Mutating a minibinder against a YceI family protein

The site on this target, a YceI family protein from Chloroflexota, posed a mixed chemical problem. Its strands presented leucine, valine and methionine, which tend to favor burial, beside arginine, glutamine and backbone groups, which need hydrogen bonds. A binder had to cover the greasy atoms without stranding the polar ones.

Target sequence: MYTLSPDEKTALVMIYTHNSLLRGEAVVKESIRVSTWLRTDGAPEYIHLLKPQVLTIAANAVKTQTFNEMYFPTALAIAFHIVPPAHDPPDYDPTEANRIMQPVTLMVGAFTFRGKVRISAKTDLGSSIATSRVAWMSVYEVNISSPVLPQMGVLQVPMVIVRPLHVSFALEEQQATNPTN

Starting minibinder, 71 residues: GIVEMLIIIKVKPDPKSDKLKVTIVIFTTDEDGKKHTYKYDGLIDEDTLKKIEKEFPGKLFILNSPPDDDN

In silico complex, binder last:
């Protein structure tokens, strides 16, 4: 039984790897903005999860496990979000000029994320990701599904952070329209 | 008998009450290898969800989404 320190809180989070989902209460400092936590200097080497549920996709099987607690290596996470209905205010300034929400499809291991990335109105997706040096990128208005886990259906999440170098960025035919061209 | 079971519970807040809207999908495999899917929709309180979690350790995964728009 883990007892929180006075400067700690828990937040219910979802973590994605190539072939698994982890859902649990992350132990974080009270001051932490959880939705963007992992892209900050305060990101831990191990995410401390209480009562995690783990769903693993193997070749012929989907398995679940539960644990009392887990220390999950942050380096193995390829996507992360807080669990709705919990949410944070936007992590961007909506009054910032010359920004657009580019629809995009991400291949995140066994999962497909359909959402939007915020890019300069004067550029395209390819140039934006090629010049970006961020360890984590925000994706908005995300619909999450998996062809190998139809049981999950479509999971709607307001915001997810992903590791850009661990995912594929794709434009479906409808998404490739650029109004400036 | 049942030899394998997976329970996925999709959960969202009910905008009209303190309860949770749930879709419970149960996947079973019997001794013959035949697979079955059962689906239930309902409203439950948080204490009931916690009881379900305790009843089926290691067989259950919860997926949460935001409340519906109501429009």
């Amino acid at each position: 039984m883990y007892t929180l320190s006075p400067d700690e809180k828990t937040a219910l989070v979802m973590i994605y790897t190539h072939n698994s989902l982890l859902r649990g209460e992350a132990v974080v400092k009270e001051s932490i903005r959880v939705s963007t936590w992992l892209r900050t200097d305060g990101a831990p080497e191990y995410i401390h999860l209480l009562k995690p549920q783990v769903l693993t996709i193997a070749a012929n099987a989907v398995k679940t496990q539960t644990f009392n607690e887990m220390y999950f290596p942050t380096a193995l996470a390829i996507a992360f979000h807080i669990v709705p209905p919990a949410h944070d205010p936007p992590d961007y300034d909506p009054t910032e000029a010359n920004r657009i929400m580019q629809p995009v499809t991400l291949m995140v291991g066994a999962f497909t994320f359909r959402g939007k990335v915020r890019i300069s109105a004067k550029t395209d997706l390819g140039s934006s990701i090629a010049t970006s040096r961020v360890a984590w990128m925000s994706v908005y208005e995300v619909n999450i599904s998996s062809p190998v886990l139809p049981q999950m259906g479509v999971l709607q999440v307001p915001m997810v952070i992903v590791r850009p170098l661990h995912v594929s960025f794709a434009l479906e035919e409808q998404q490739a329209t650029n109004p400036t061209n | 008998g049942i030899v394998e079971m997976l329970i996925i519970i999709k959960v969202k807040p009910d905008p009209k009450s303190d309860k949770l809207k749930v879709t419970i999908v149960i996947f079973t495999t019997d001794e013959d290898g035949k697979k079955h899917t059962y689906k239930y929709d309902g409203l439950i309180d948080e204490d009931t969800l916690k009881k379900i979690e305790k009843e089926f350790p290691g067989k259950l995964f919860i997926l949460n989404s935001p409340p519906d728009d109501d429009n």

Every structure and binding outcome here was predicted by computation, not measured. Each step mutated the template, meaning the best design so far, and was compared with it. All mutations were in the binder.

Step 1. F61Y changed a residue on the binder's fourth strand that lay against target M14, L21, R23, Q53, V54 and L55. The variant seemed, in the prediction, to bind far less strongly than the template. No reliable bound arrangement emerged. Tyrosine adds only a hydroxyl, which may have lacked room or a hydrogen-bonding partner in this largely nonpolar patch.

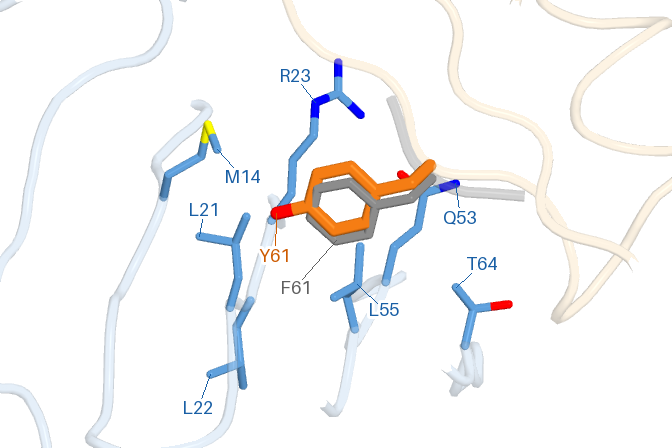
F61Y with target M14, L21, R23, Q53 and L55, the old side chain in gray, the new in orange and target residues in blue. These views use one predicted model apiece and draw its polar contacts as dashes; the discussion ignores those that don't recur across predictions.

Step 2. F61R replaced the same ring with a long, positively charged side chain. The predicted result was a large setback, and the binder's placement was uncertain. Burying a charge among nonpolar groups and near target R23 would probably have been costly.

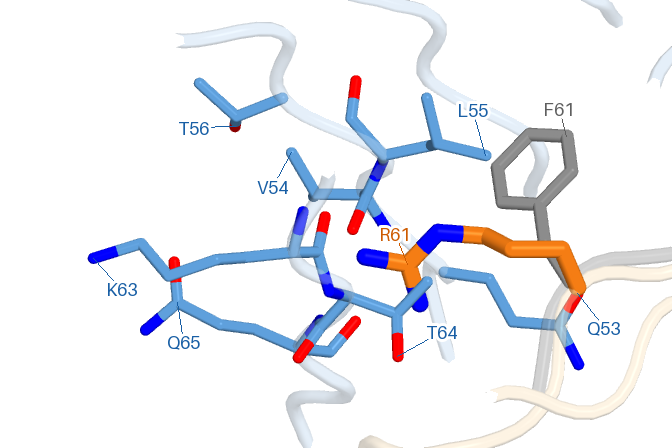
F61R overlaid on the template's pose, with target Q53, V54, L55 and T64.

Step 3. F61H offered that patch a smaller, polar ring. Introduced into the template, it produced a large loss in predicted binding, with no dependable pose. A flat ring alone was apparently insufficient, and the substitutions so far suggested that the patch disfavored polar atoms.

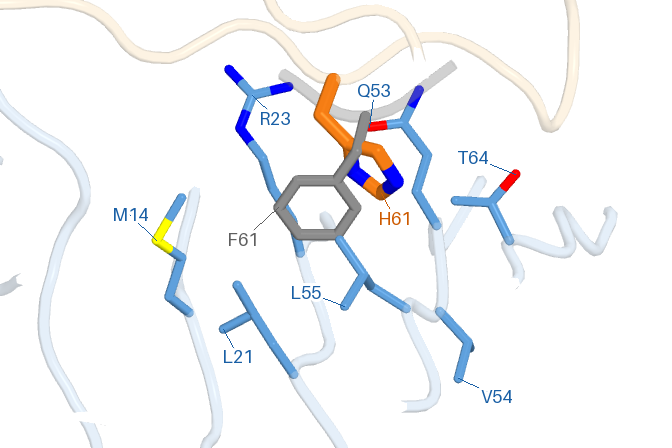
F61H with target M14, L21, R23, Q53 and L55.

Step 4. F61I+I62L+S65D altered the ring and two strand neighbors. Binder I62 had rested against target R23 and made backbone hydrogen bonds to R23 and Q53, while S65 had only grazed target P84, L155 and Q156. The variant was predicted to be a far worse binder and could not be placed reliably. Isoleucine may have filled the ring's space poorly despite being nonpolar, but the three mutations could not be separated.

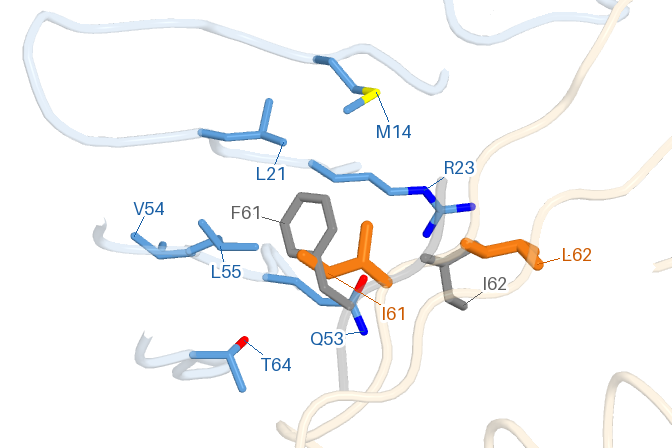
F61I and I62L with target M14, L21, R23, Q53 and L55.

Step 5. I8N+G58N changed a first-strand residue that touched target Q151 and a loop glycine whose backbone hydrogen-bonded to target T64. The computed verdict was destabilizing for binding. N58 kept that bond and added one to the backbone of target T66, but N8 only brushed Q151 and M152. Binder L6 also left target V62, and L60 lost its backbone bond to T64. Poorer packing may have outweighed the new bond, though either mutation could have been responsible.

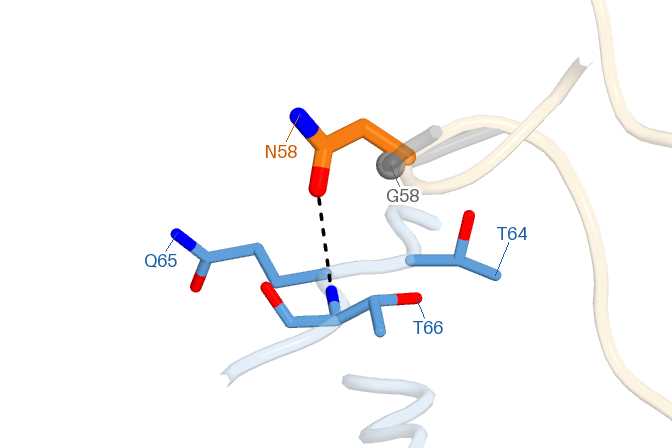
G58N with target T64, Q65 and T66.

Step 6. P57L+N64M+P66R changed both ends of the fourth strand's stretch of interface. P57 had skimmed target T66, N64 had hydrogen-bonded to R23 and touched V83, and P66 had lain against P84 and Q156. Judged against the template, the modelled hold was far looser, with no trustworthy pose. Methionine could not have replaced the polar bond to R23, and removing prolines may have relaxed the backbone, but the cause remained unresolved.

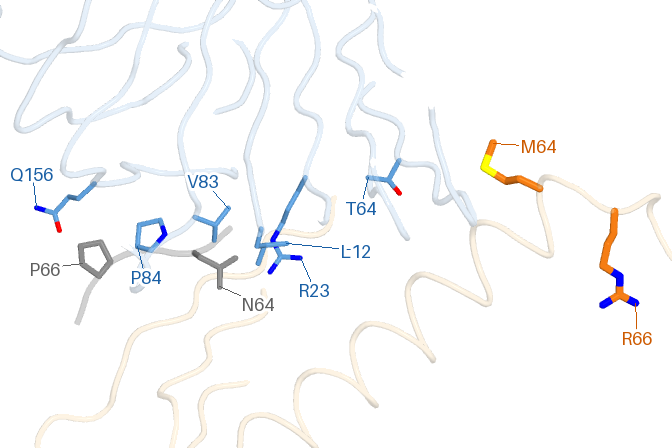
N64M and P66R overlaid on the template's pose, with target R23, V83, P84 and Q156.

Step 7. P57K+F61Y replaced the proline near target T66 and the ring on the M14, L21 and L55 patch. This variant appeared to bind far less strongly in the model, which found no convincing complex. F61Y alone had done likewise, so the lysine evidently offered no rescue. The starting design remained the template.

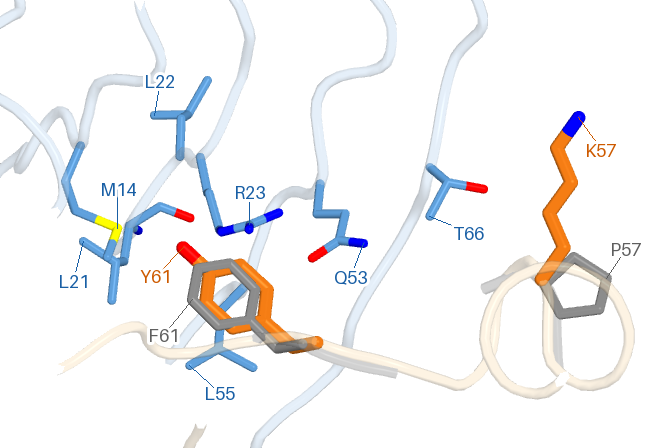
F61Y and P57K with target M14, L21, R23, L55 and T66.

Step 8. L60E changed a fourth-strand residue whose backbone hydrogen-bonded to target T64. The prediction showed an improvement, and the variant became the template. E60 itself made only glancing contact with target Q53 and T64. Elsewhere, binder L6 gained contact with target L55, I8 with M152 and T37 with Q151, while E53 lost its bond to target Q53 and F61 left M14. Glutamate's own contacts did not explain the gain, which may have reflected a shift in how the binder sat.

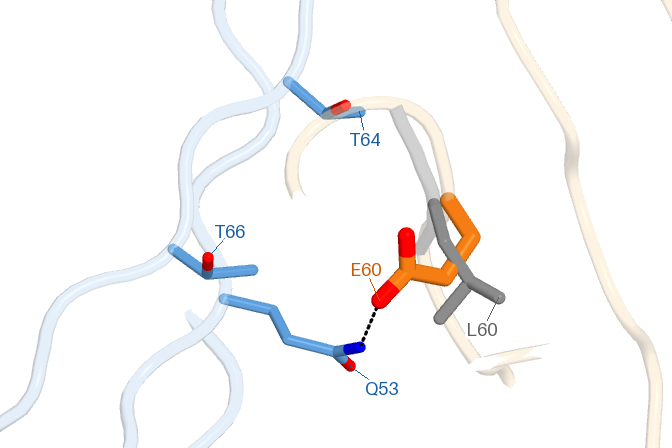
L60E with target Q53, T64 and T66.

Step 9. E60L+S65D+P66A restored leucine at the position grazing target Q53 and T64 and changed two residues farther along. S65 had lightly touched target P84, P85, L155 and Q156, and P66 had rested against P84 and Q156. Together the mutations produced a predicted gain in binding, and this variant became the template.

L60 still made little contact. D65 lay against target L155 and hydrogen-bonded to the backbone of Q156, while A66 kept the proline's contacts and added a backbone-to-backbone bond with Q156. Binder K10 reached target L155, N64 reached P84, and F61 regained M14 as L63 lost it. Alanine has the backbone NH that proline lacks, which may have helped, but no mutation was tested separately.

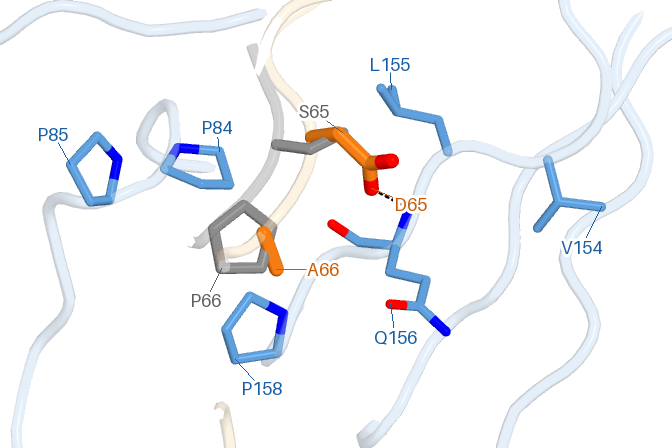
S65D and P66A with target P84, P85, L155 and Q156.

Step 10. F56Y+N64D changed a loop residue with no lasting target contact and the asparagine that bonded to target R23 and touched V83 and P84. The variant was computed to be a far worse binder, without a reliable pose. Aspartate should complement arginine, so the contacts gave no obvious explanation. The new hydroxyl at position 56 might have disturbed the binder's own packing.

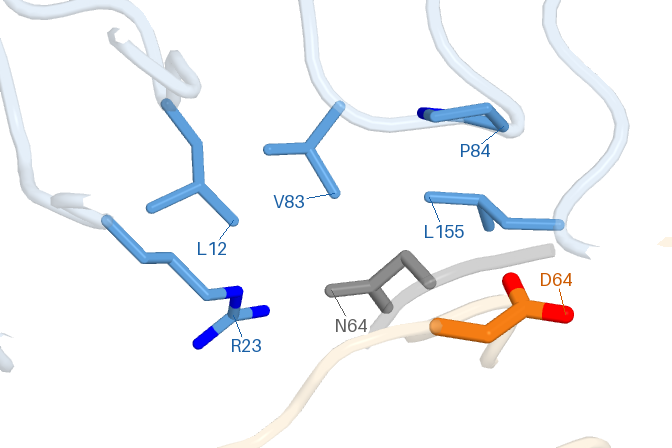
N64D with target L12, R23, V83, P84 and L155.

Step 11. V11S+I52L altered the binder's first strand and its helix, at positions with no persistent target contact. The predicted effect was strongly destabilizing for binding, and the complex was ill defined. Interface contacts could not account for this. One possibility was that these side chains supported the fold that held the binding strands in place.

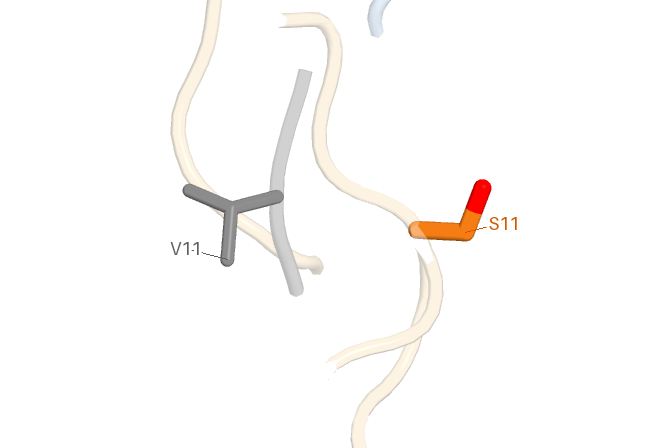
V11S overlaid on the template's pose, with no target residue near enough to draw.

Step 12. D32N removed a negative charge from a loop residue that had no steady contact with the target. The predicted hold was neither firmer nor looser, so the template was kept. N32 also stayed clear of the target, suggesting that this charge mattered little.

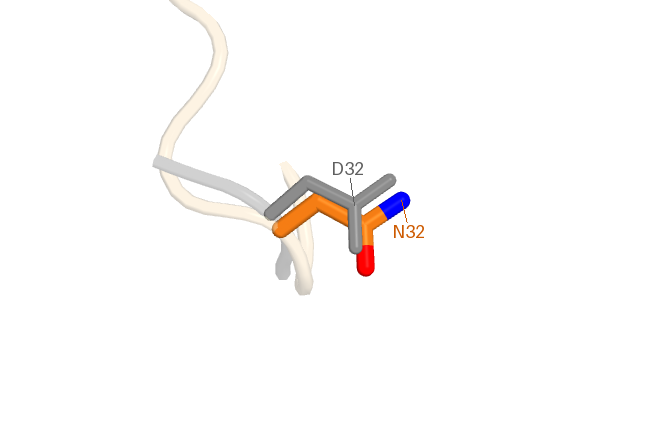
D32N, with no target residue near enough to draw.

Step 13. L6R replaced a first-strand leucine that touched target L55, V62 and T64. The variant seemed to bind about as strongly in the prediction and was not carried forward. R6 kept V62 and T64 but lost L55. Binder E53 bonded to target Q53, the G58 backbone bonded to T64, and F61 reached L22. These gains may have offset the loss, with arginine's hydrocarbon stem partly standing in for leucine.

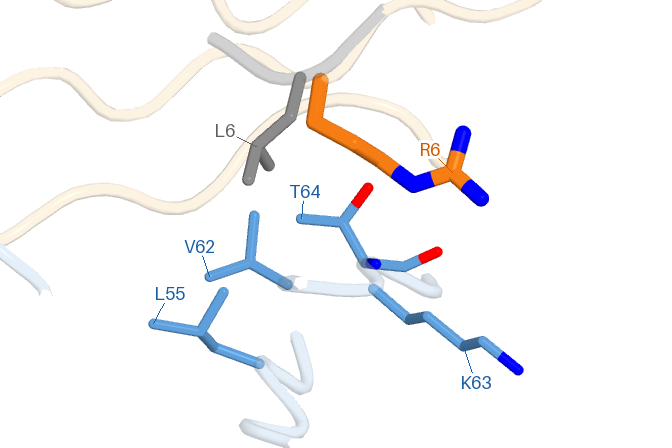
L6R with target L55, V62, K63 and T64.

Step 14. L6Y+I8F+K39E changed that leucine, the isoleucine against target L55, L149 and M152, and a third-strand lysine bonded to the backbone of target Q151. The computed result was a setback. Y6 kept V62 and hydrogen-bonded to Q151 but left L55 and T64, F8 added Q151 to its contacts, and E39 lost touch with the target. Despite some gains elsewhere, binder K10 lost its packing against M152 and L155, and V25 left M152. The larger rings may have displaced their neighbors, or the lysine's bond may have been missed.

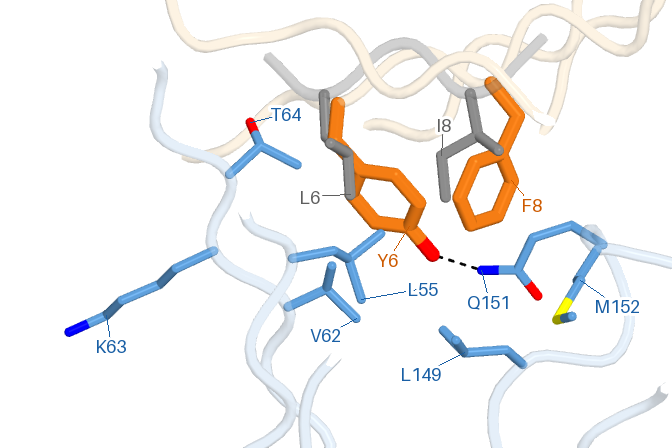
I8F and L6Y with target L55, V62, L149, Q151 and M152.

Step 15. E4Q neutralized a first-strand glutamate that only just reached target K63. It produced no net change in predicted binding and was not kept. Q4 made no lasting contact, so any attraction between the glutamate and lysine had probably contributed little.

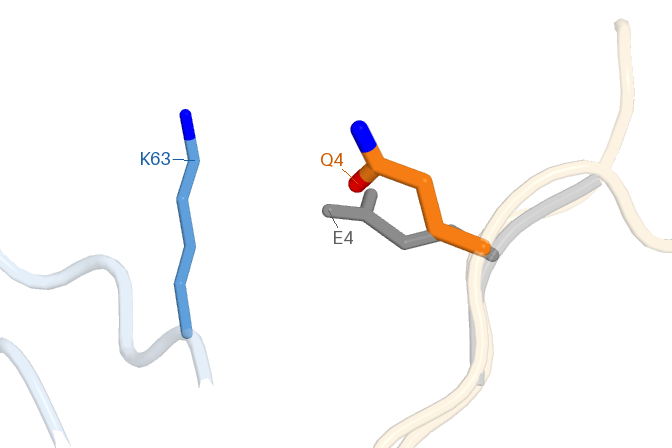
E4Q with target K63.

Step 16. D45S+N64D changed a loop aspartate that made no steady target contact and the asparagine beside target R23, V83 and P84. The variant was predicted to be a better binder and became the template. S45 stayed off the target, while D64 formed a salt bridge with R23 and kept V83, though not P84. Binder P13 gained contact with target P85, and I62 lost its backbone bond to R23. The charge pair was a plausible source of the gain, but N64D was never tested alone. Its opposite outcome in step 10 suggested that the accompanying mutation mattered, with F56Y harming, D45S helping, or both.

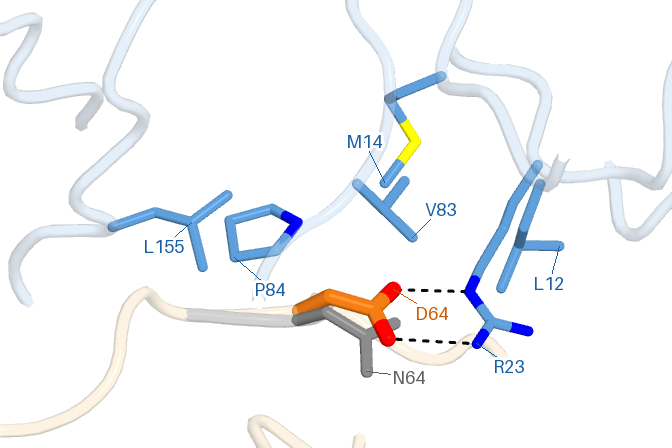
N64D with target R23, V83, P84 and L155.

The best design overall came from step 16 and carried D45S+N64D+S65D+P66A relative to the start, L60E having been reversed. It was predicted to bind far better than the starting design, with a confidently modelled interface.

Final sequence: GIVEMLIIIKVKPDPKSDKLKVTIVIFTTDEDGKKHTYKYDGLISEDTLKKIEKEFPGKLFILDDAPDDDN

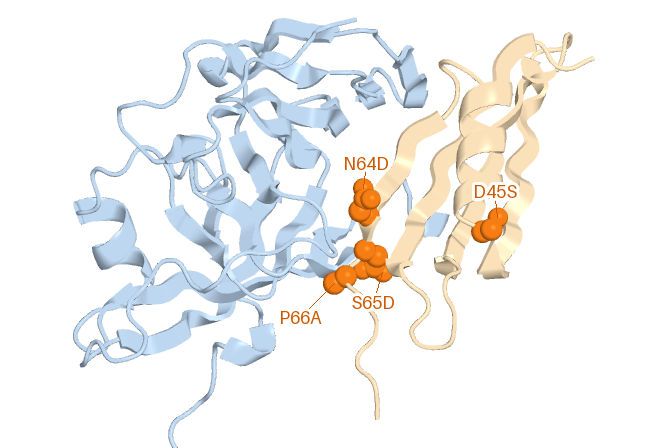
The final complex, with the target in pale blue, the binder in pale orange and side chains that differ from the start as orange spheres.

The predictions favored a binder whose fourth strand carried the interface. Phenylalanine at position 61 covered the patch around target M14, L21 and L55, with backbone bonds from binder residues 60 and 62 to target T64 and Q53 on either side. In the favored combinations, aspartate at 64 paired with target R23, while aspartate at 65 and alanine at 66 bonded to the backbone of Q156. Alongside them, binder I8, K10, V25, F27 and L63 covered the target's stretch from L149 to L155, mostly with nonpolar atoms. Positions 4, 6, 32 and 60 tolerated the single changes of charge tried.

The predictions argued most clearly against polar or charged replacements for F61. Less certainly, because the mutations came in groups, they disfavored asparagine or phenylalanine at position 8, methionine at 64, and changes to V11, I52 and F56, which may have supported the binder's fold without touching the target.